# Editing a nanobody against lactoylglutathione lyase

The target is lactoylglutathione lyase from an Actinomycetes bacterium, possibly a single domain of it: MKPVGVQHVSIGVHDLAASITFYNLLGMTVDPSRPTFSVDGAWMQAGAQQVHLILTEKATPGLENHFAVIVDDLEACLNELGEQGVDAFRLNHVQGAGRQAFINDPSGNVIELNQPD

The starting binder is a nanobody: QVQLQESGGGLVQAGGSLRLSCAASGHTSNLEIMGWFRQAPGKEREFVGAILVSLGKASYADSVKDRFTISRDNAKNTVYLEMNNLKPEDTAVYYCAAKERGRTGMGGRRGFDYWGQGTQVTVSS

Modelled complex:
């Protein structure tokens, strides 16, 4: 067995419209090809991969349960997000881990922004 | 609710060391980030450093990253700030702060849900 990549990650959200707006701010777009399911959700396109949003009332997991998106200029991204009122937790740079920062979505899910070394 | 109690502040000569403690009590199981801020007279409260509880990673302000260390004792729900090679400019009230998971405002002052009362650190030259 030889997987060729991650196709998507799936996360629970508490407010679907607010979450779509937030992921649009991150440069992701709604994939309109999502079939009708018994639970409300959205598929957000991020390059060749997707983030799947599932509407839920369940408590958001802790920060050990996060995903990362690759960015080409972390400081520029953080400045842009800061102008939109999104605060970030910057990590000190560790060689080999990339430059990293964490943000929250409207449901408290953790997303890492990673500028590779 | 969570209550945070700092201790270990005091007077120390330049070049010396101090260890601050922050004990958390109440509903502590959802704490995600714990850390330290400081405020000198006439200045804004500034970030010192924090630990990401579930990852065991700490991050520090540039002004202290080679001199200060944050550690945590999970059994006691206590976070420590070990301050070495102290300088007069480290003189401030030091505040413990904590963030619960599932809340927004990652990393900024607005992102911390609970604050201690502060403990004074004075570094004499």
């Amino acid at each position: 067995m030889k997987p060729v990549g991650v196709q998507h990650v799936s996360i629970g959200v508490h407010d679907l419209a607010a979450s779509i707006t937030f992921y649009n701010l991150l440069g992701m777009t709604v994939d309109p090809s999502r079939p009708t399911f018994s639970v409300d959700g959205a598929w957000m396109q991020a390059g060749a991969q997707q983030v799947h949003l599932i509407l839920t009332e369940k408590a958001t997991p802790g920060l050990e349960n996060h995903f990362a998106v690759i960015v080409d200029d972390l400081e520029a991204c953080l400045n842009e997000l800061g102008e939109q009122g999104v605060d970030a937790f910057r990590l000190n740079h560790v060689q080999g881990a990339g430059r990293q920062a964490f943000i929250n979505d409207p449901s408290g899910n953790v997303i890492e922004l990673n500028q590779p070394d | 609710q969570v209550q945070l109690q700092e201790s270990g502040g005091g007077l120390v000569q330049a070049g010396g060391s101090l260890r601050l403690s922050c004990a958390a009590s109440g509903h502590t199981s959802n704490l995600e980030i714990m850390g330290w801020f400081r405020q000198a007279p006439g200045k804004e409260r500034e970030f010192v450093g924090a630990i990401l509880v579930s990852l065991g990673k700490a991050s520090y302000a540039d002004s202290v990253k080679d001199r200060f260390t944050i550690s945590r004792d999970n059994a006691k729900n206590t976070v420590y700030l070990e301050m070495n090679n102290l300088k007069p400019e480290d003189t401030a009230v030091y505040y413990c702060a904590a963030k619960e998971r599932g809340r927004t405002g990652m990393g900024g002052r607005r992102g911390f849900d609970y604050w201690g009362q502060g403990t004074q650190v004075t570094v004499s030259s």

The site combines target loops at residues 60–64 and 87–92 with the strands and turn at 102–110. Target L63, F89 and F102 offer a hydrophobic surface, bordered by the polar E64, D87 and N104. The nanobody meets it with all three CDR loops and a little framework.

Every structure and outcome here is computed by prediction, and none is measured in an assay. Each step edits the parent, the best design so far. Numbering is sequential along each chain, and residues belong to the binder unless marked as the target's.

## L52K and A58D

The thing to know about L52K with A58D is that the pair greatly weakens the predicted interaction. In the parent's CDR2, L52 lies against target L63, F89 and F102, while A58 only grazes target N92. The variant cannot be placed reliably. Burying a lysine among hydrophobic groups is a plausible cause, although the two edits cannot be judged separately. Neither is kept.

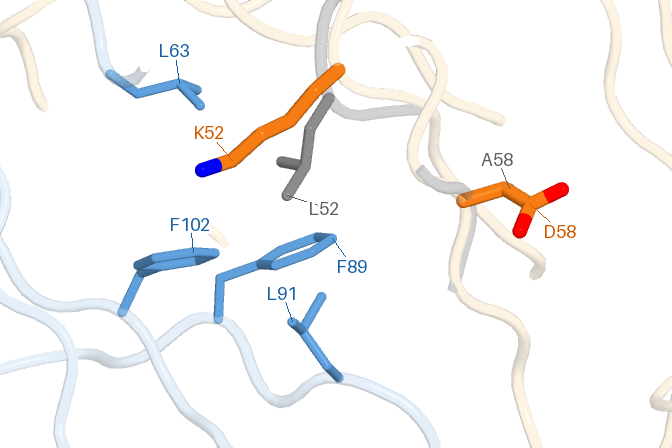
L52K and A58D are laid onto the parent's pose near target L63, F89, L91 and F102, with old side chains gray, new ones orange and target residues blue. The close-ups each come from a single predicted structure, whose polar contacts are dashed; only those that persist from model to model count as bonds in the text.

## M106F

The interaction made by the M106F variant loses predicted strength against the parent. M106, in CDR3, nestles among target F89, F102, I103, N104 and V110 and shares a backbone hydrogen bond with target A88. Phenylalanine keeps those neighbours but loses the bond, perhaps because a rigid ring displaces the backbone where flexible methionine adapts. Methionine stays.

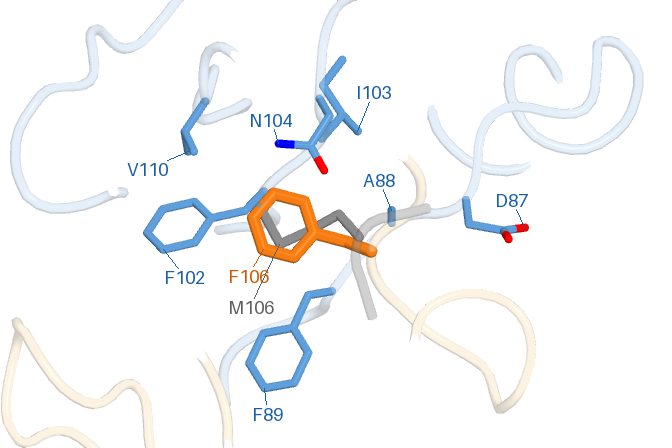
M106F is shown among target A88, F89, F102, I103, N104 and V110.

## E32M

If we introduce E32M, we see looser predicted binding. E32, in CDR1, rests on target L63 and hydrogen-bonds to its backbone. Methionine lies against target N104 instead, and several other contacts lapse, including that of T104 with target P106. The carboxylate probably helps position the binder, a role that a nonpolar chain of similar length cannot fill. The edit is dropped.

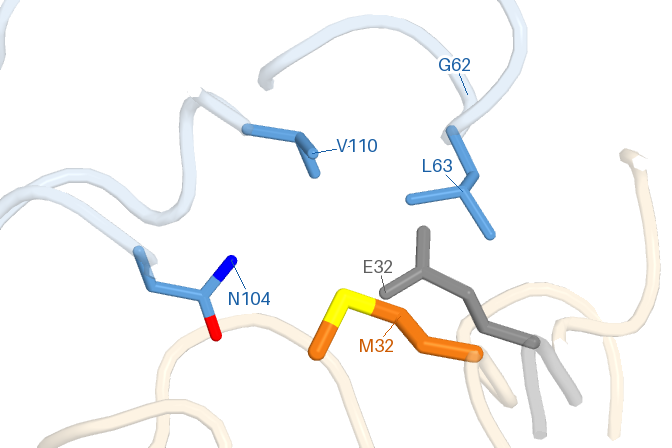
E32M is shown with target G62, L63, N104 and V110.

## S59D and G107R

Once S59D and G107R are in the sequence, predicted affinity is higher. In CDR2, D59 retains serine's contact with target F89 and its hydrogen bond to the backbone of target R90. It gives up target L91 and N92 but now packs against that arginine, whose charge may suit it.

In CDR3, G107 scarcely reaches the target, whereas R107 bonds through its backbone to target D87. The backbones of M106 and G105 also gain bonds, to target D87 and N104 respectively, while F47 and A50 leave target F89. A better seated CDR3 may explain the gain, but neither edit can be credited alone. Both enter the parent.

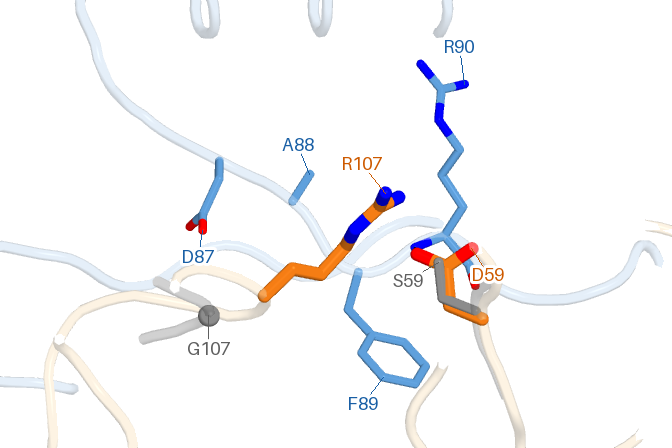
S59D and G107R are shown near target D87, A88, F89 and R90, with the old binder laid onto the new pose.

## T104N

The thing to know about T104N is that it sharply weakens the modelled interaction. In this parent, T104 of CDR3 only brushes target N104, D105, P106 and G108, yet the variant has no dependable pose. Such light contacts do not explain so large a loss, though threonine's branched side chain may help shape the loop. Threonine stays.

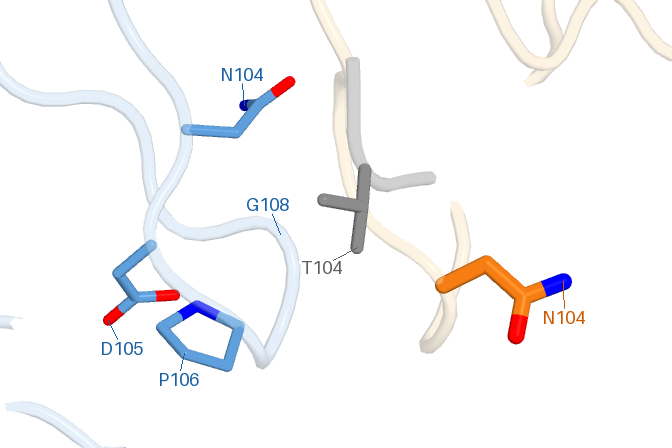
T104N is laid onto the parent's pose beside target N104, D105, P106 and G108.

## G108S

The interaction made by the G108S variant gains predicted strength over the parent. Glycine and serine make the same backbone hydrogen bond to target D87. The difference appears elsewhere in CDR3, where T104 now packs against target N104 and bonds to the backbone of target D105. Serine, small but less flexible than glycine, may steady the loop in a useful shape. It is carried forward.

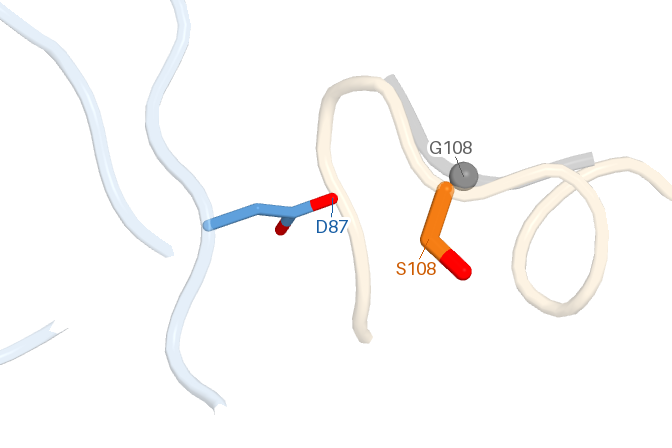
G108S is shown beside target D87.

## I51P

If we introduce I51P, we see far looser predicted binding. I51, in CDR2, has only marginal contact with target F89, but the variant finds no convincing placement. Proline removes a backbone NH and restricts the chain, so it may distort the strand that presents neighbouring L52. The parent is unchanged.

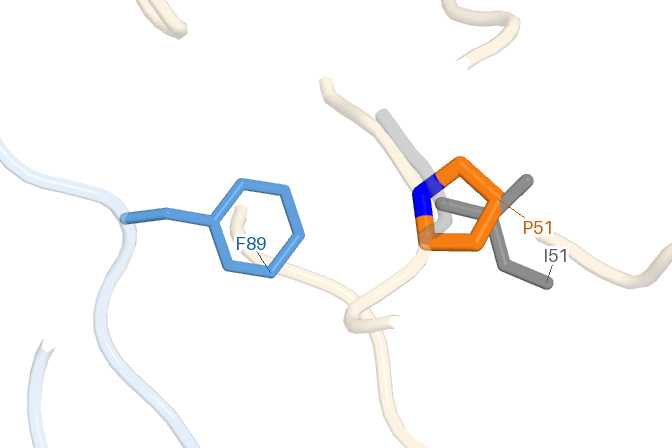
I51P is laid onto the parent's pose near target F89.

## I33E and R101K

Once I33E and R101K are in the sequence, expected affinity is much lower. In CDR1, E33 still touches target F89, but brings a charge where isoleucine offers hydrocarbon. In CDR3, K101 trades arginine's packing against target G62 for a bond to the backbone of target T60, and both T104 and M106 lose contacts. A carboxylate against the aromatic ring is a likely cost, though either edit could be responsible. Both are dropped.

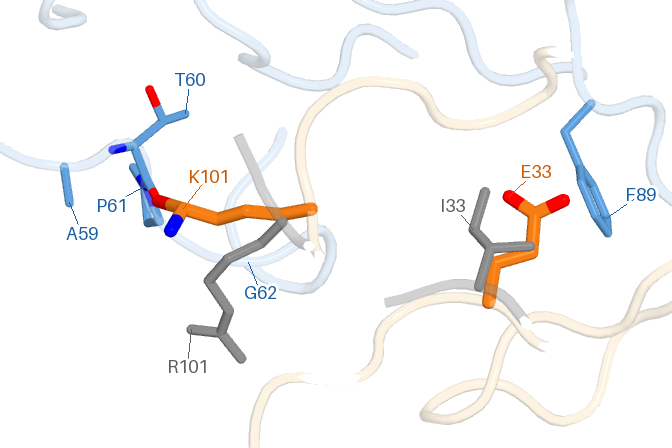
I33E and R101K are shown with target T60, P61, G62 and F89.

## E32A

The thing to know about E32A is that it severely weakens the computed interaction. Alanine has neither the reach nor the carboxylate with which E32 engages target L63, and no trustworthy pose emerges. Together with E32M, this suggests that the hydrogen bond matters and that bulk replaces it only in part. Glutamate stays.

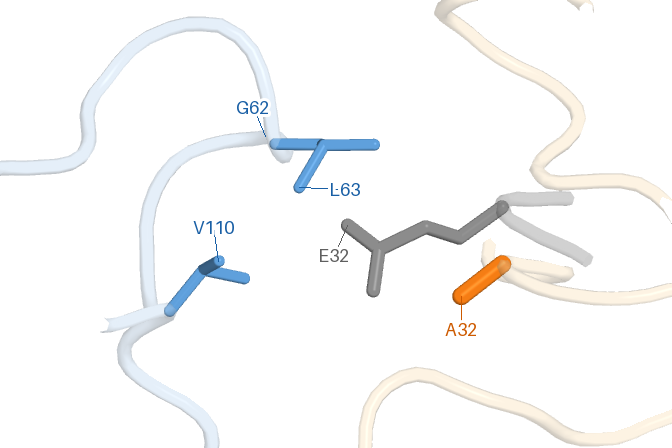
E32A is shown with target G62, L63 and V110.

## R107G and S108D

The interaction made by the variant with R107G and S108D loses much predicted strength against the parent. Both parent residues bond through their backbones to target D87, and both bonds disappear. G107 hardly meets the target, while D108 puts a negative charge close to target D87. Repulsion and a floppier CDR3 could each contribute, in unknown shares. Neither edit is kept.

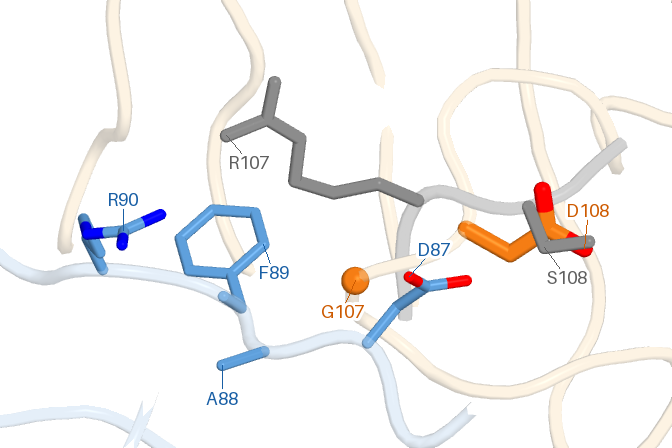
R107G and S108D are shown with target D87, A88, F89 and R90.

## T104G

If we introduce T104G, we see looser modelled binding. By now T104 lies against target N104 and hydrogen-bonds to the backbone of target D105 and P106. Glycine gives up these contacts, and M106 loses its packing with target D87 and V110. Since asparagine also fares poorly, the position seems to favor threonine's particular combination of compact branching and a hydroxyl. The parent stands.

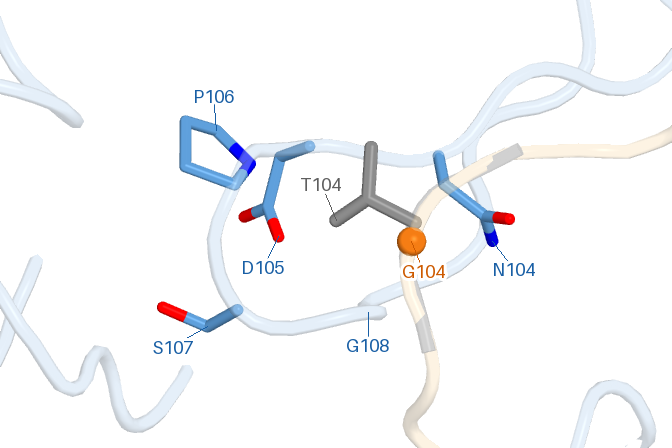
T104G is shown with target N104, D105, P106, S107 and G108.

## K57S

Once K57S is in the sequence, computed affinity is higher. K57, in CDR2, leans on target L91. Serine preserves that contact and adds a hydrogen bond to the backbone of target N92. L52 now reaches target L91 too, and T104 gains a bond to the backbone of target G108. The short polar side chain may let the loop settle closer. The edit joins the parent.

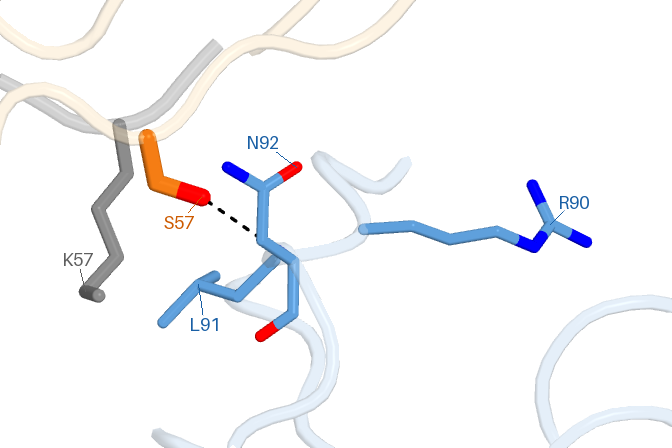
K57S is shown with target R90, L91 and N92.

## E32Y and L52M

The thing to know about E32Y with L52M is that the pair greatly weakens predicted binding. Tyrosine still touches target L63 but lacks glutamate's hydrogen bond. Methionine keeps target F89 and F102 while losing L63 and L91. R101 gains a salt bridge to target E64, but S54 loses its bond there. A poorer hold on this target loop may underlie the result, with both edits implicated. Both are dropped.

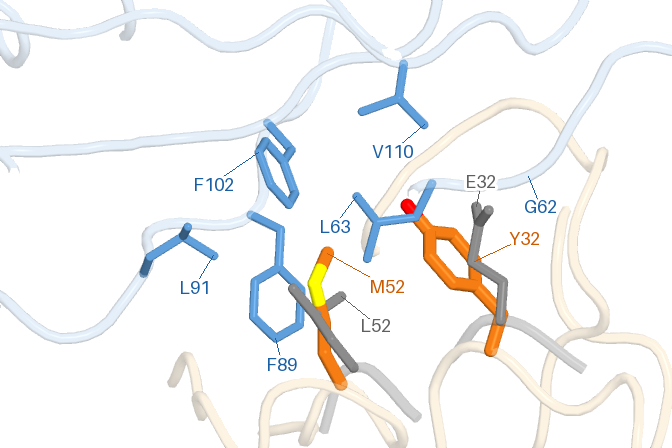
E32Y and L52M are shown with target L63, F89, L91 and F102.

## G105M

The interaction made by the G105M variant loses modelled strength against the parent. G105, in CDR3, bonds through its backbone to target N104. Methionine loses that bond and merely skims the surface, while T104 loses its bonds to target D105 and P106. Glycine probably permits a turn that a larger residue disfavors, and it stays.

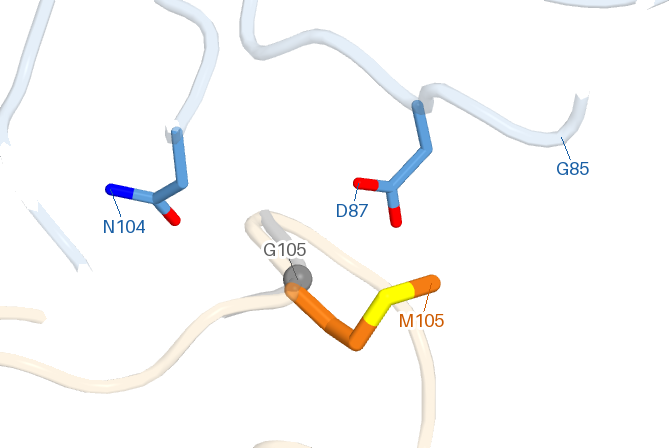
G105M is shown with target G85, D87 and N104.

## E32T and L55R

If we introduce E32T and L55R, we see much looser predicted binding. T32 makes no lasting contact, forfeiting glutamate's hold on target L63. In CDR2, L55 covers target L63 and F102, whereas R55 lies against the similarly charged target R90. The missing hydrogen bond, lost hydrophobic cover and repulsion are all plausible costs that this step cannot separate. Neither edit is kept.

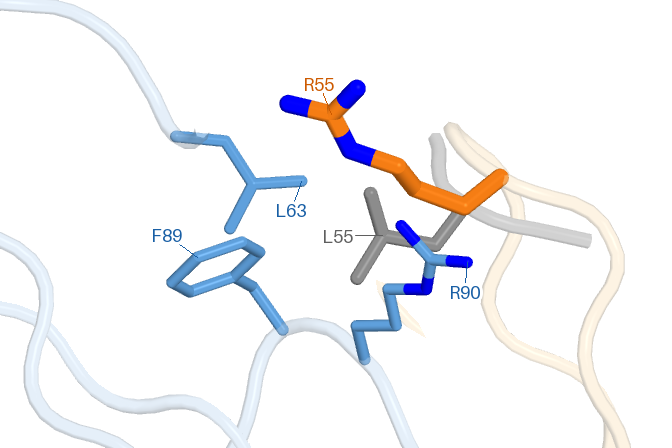
L55R is shown near target L63, F89 and R90, with the old binder laid onto the new pose.

## S108M

Once S108M is in the sequence, predicted affinity is far lower. Serine's backbone bond to target D87 is lost, and methionine lies against target A88, F89, F102 and N104, the surface that M106 occupies in the parent. I33, K99 and T104 lose contacts, and E32 approaches the like charge of target E64. The second methionine appears to compete for the hydrophobic patch and shift the binder. Serine stays.

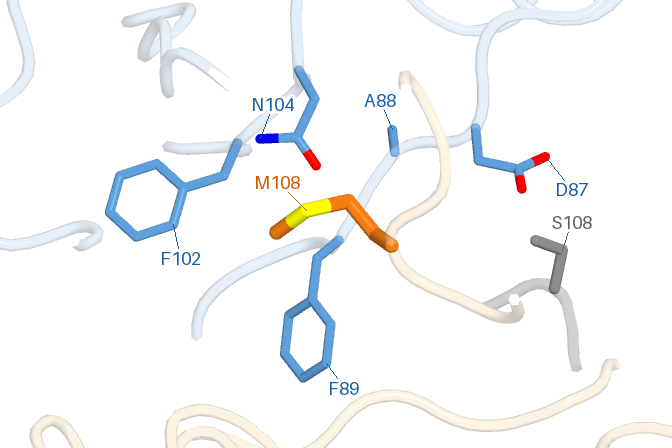
S108M is shown near target D87, A88, F89, F102 and N104, with the old binder laid onto the new pose.

## The resulting design

The best design carries K57S, S59D, G107R and G108S, and is predicted, with a confident interface, to bind far better than the start: QVQLQESGGGLVQAGGSLRLSCAASGHTSNLEIMGWFRQAPGKEREFVGAILVSLGSADYADSVKDRFTISRDNAKNTVYLEMNNLKPEDTAVYYCAAKERGRTGMRSRRGFDYWGQGTQVTVSS

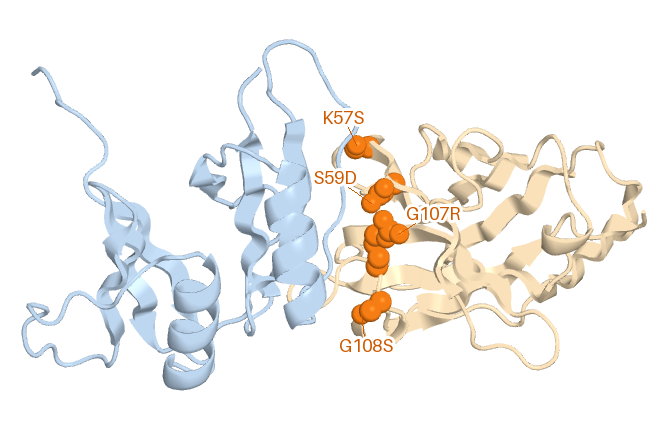
The final complex is shown with the target pale blue, the binder pale orange and the side chains of K57S, S59D, G107R and G108S as orange spheres.

## What this target wants

The predictions favor an aliphatic core of I33, L52, L55 and M106 over target L63, F89 and F102, with methionine preferred to phenylalanine at 106. Around it they favor hydrogen bonds to the target's backbone: from E32 to target L63, S57 to target N92, D59 to target R90, and T104 to the turn around target P106. In CDR3 they favor glycine at 105 and a small, neutral serine at 108, with the backbone of 106–108 addressing target D87. D59 and R107 are supported as a pair.

They disfavor replacing E32 or T104, proline at 51, and methionine's bulk at 105 or 108. On the less certain evidence of paired edits, they also disfavor charges in the hydrophobic core and an acidic side chain beside target D87.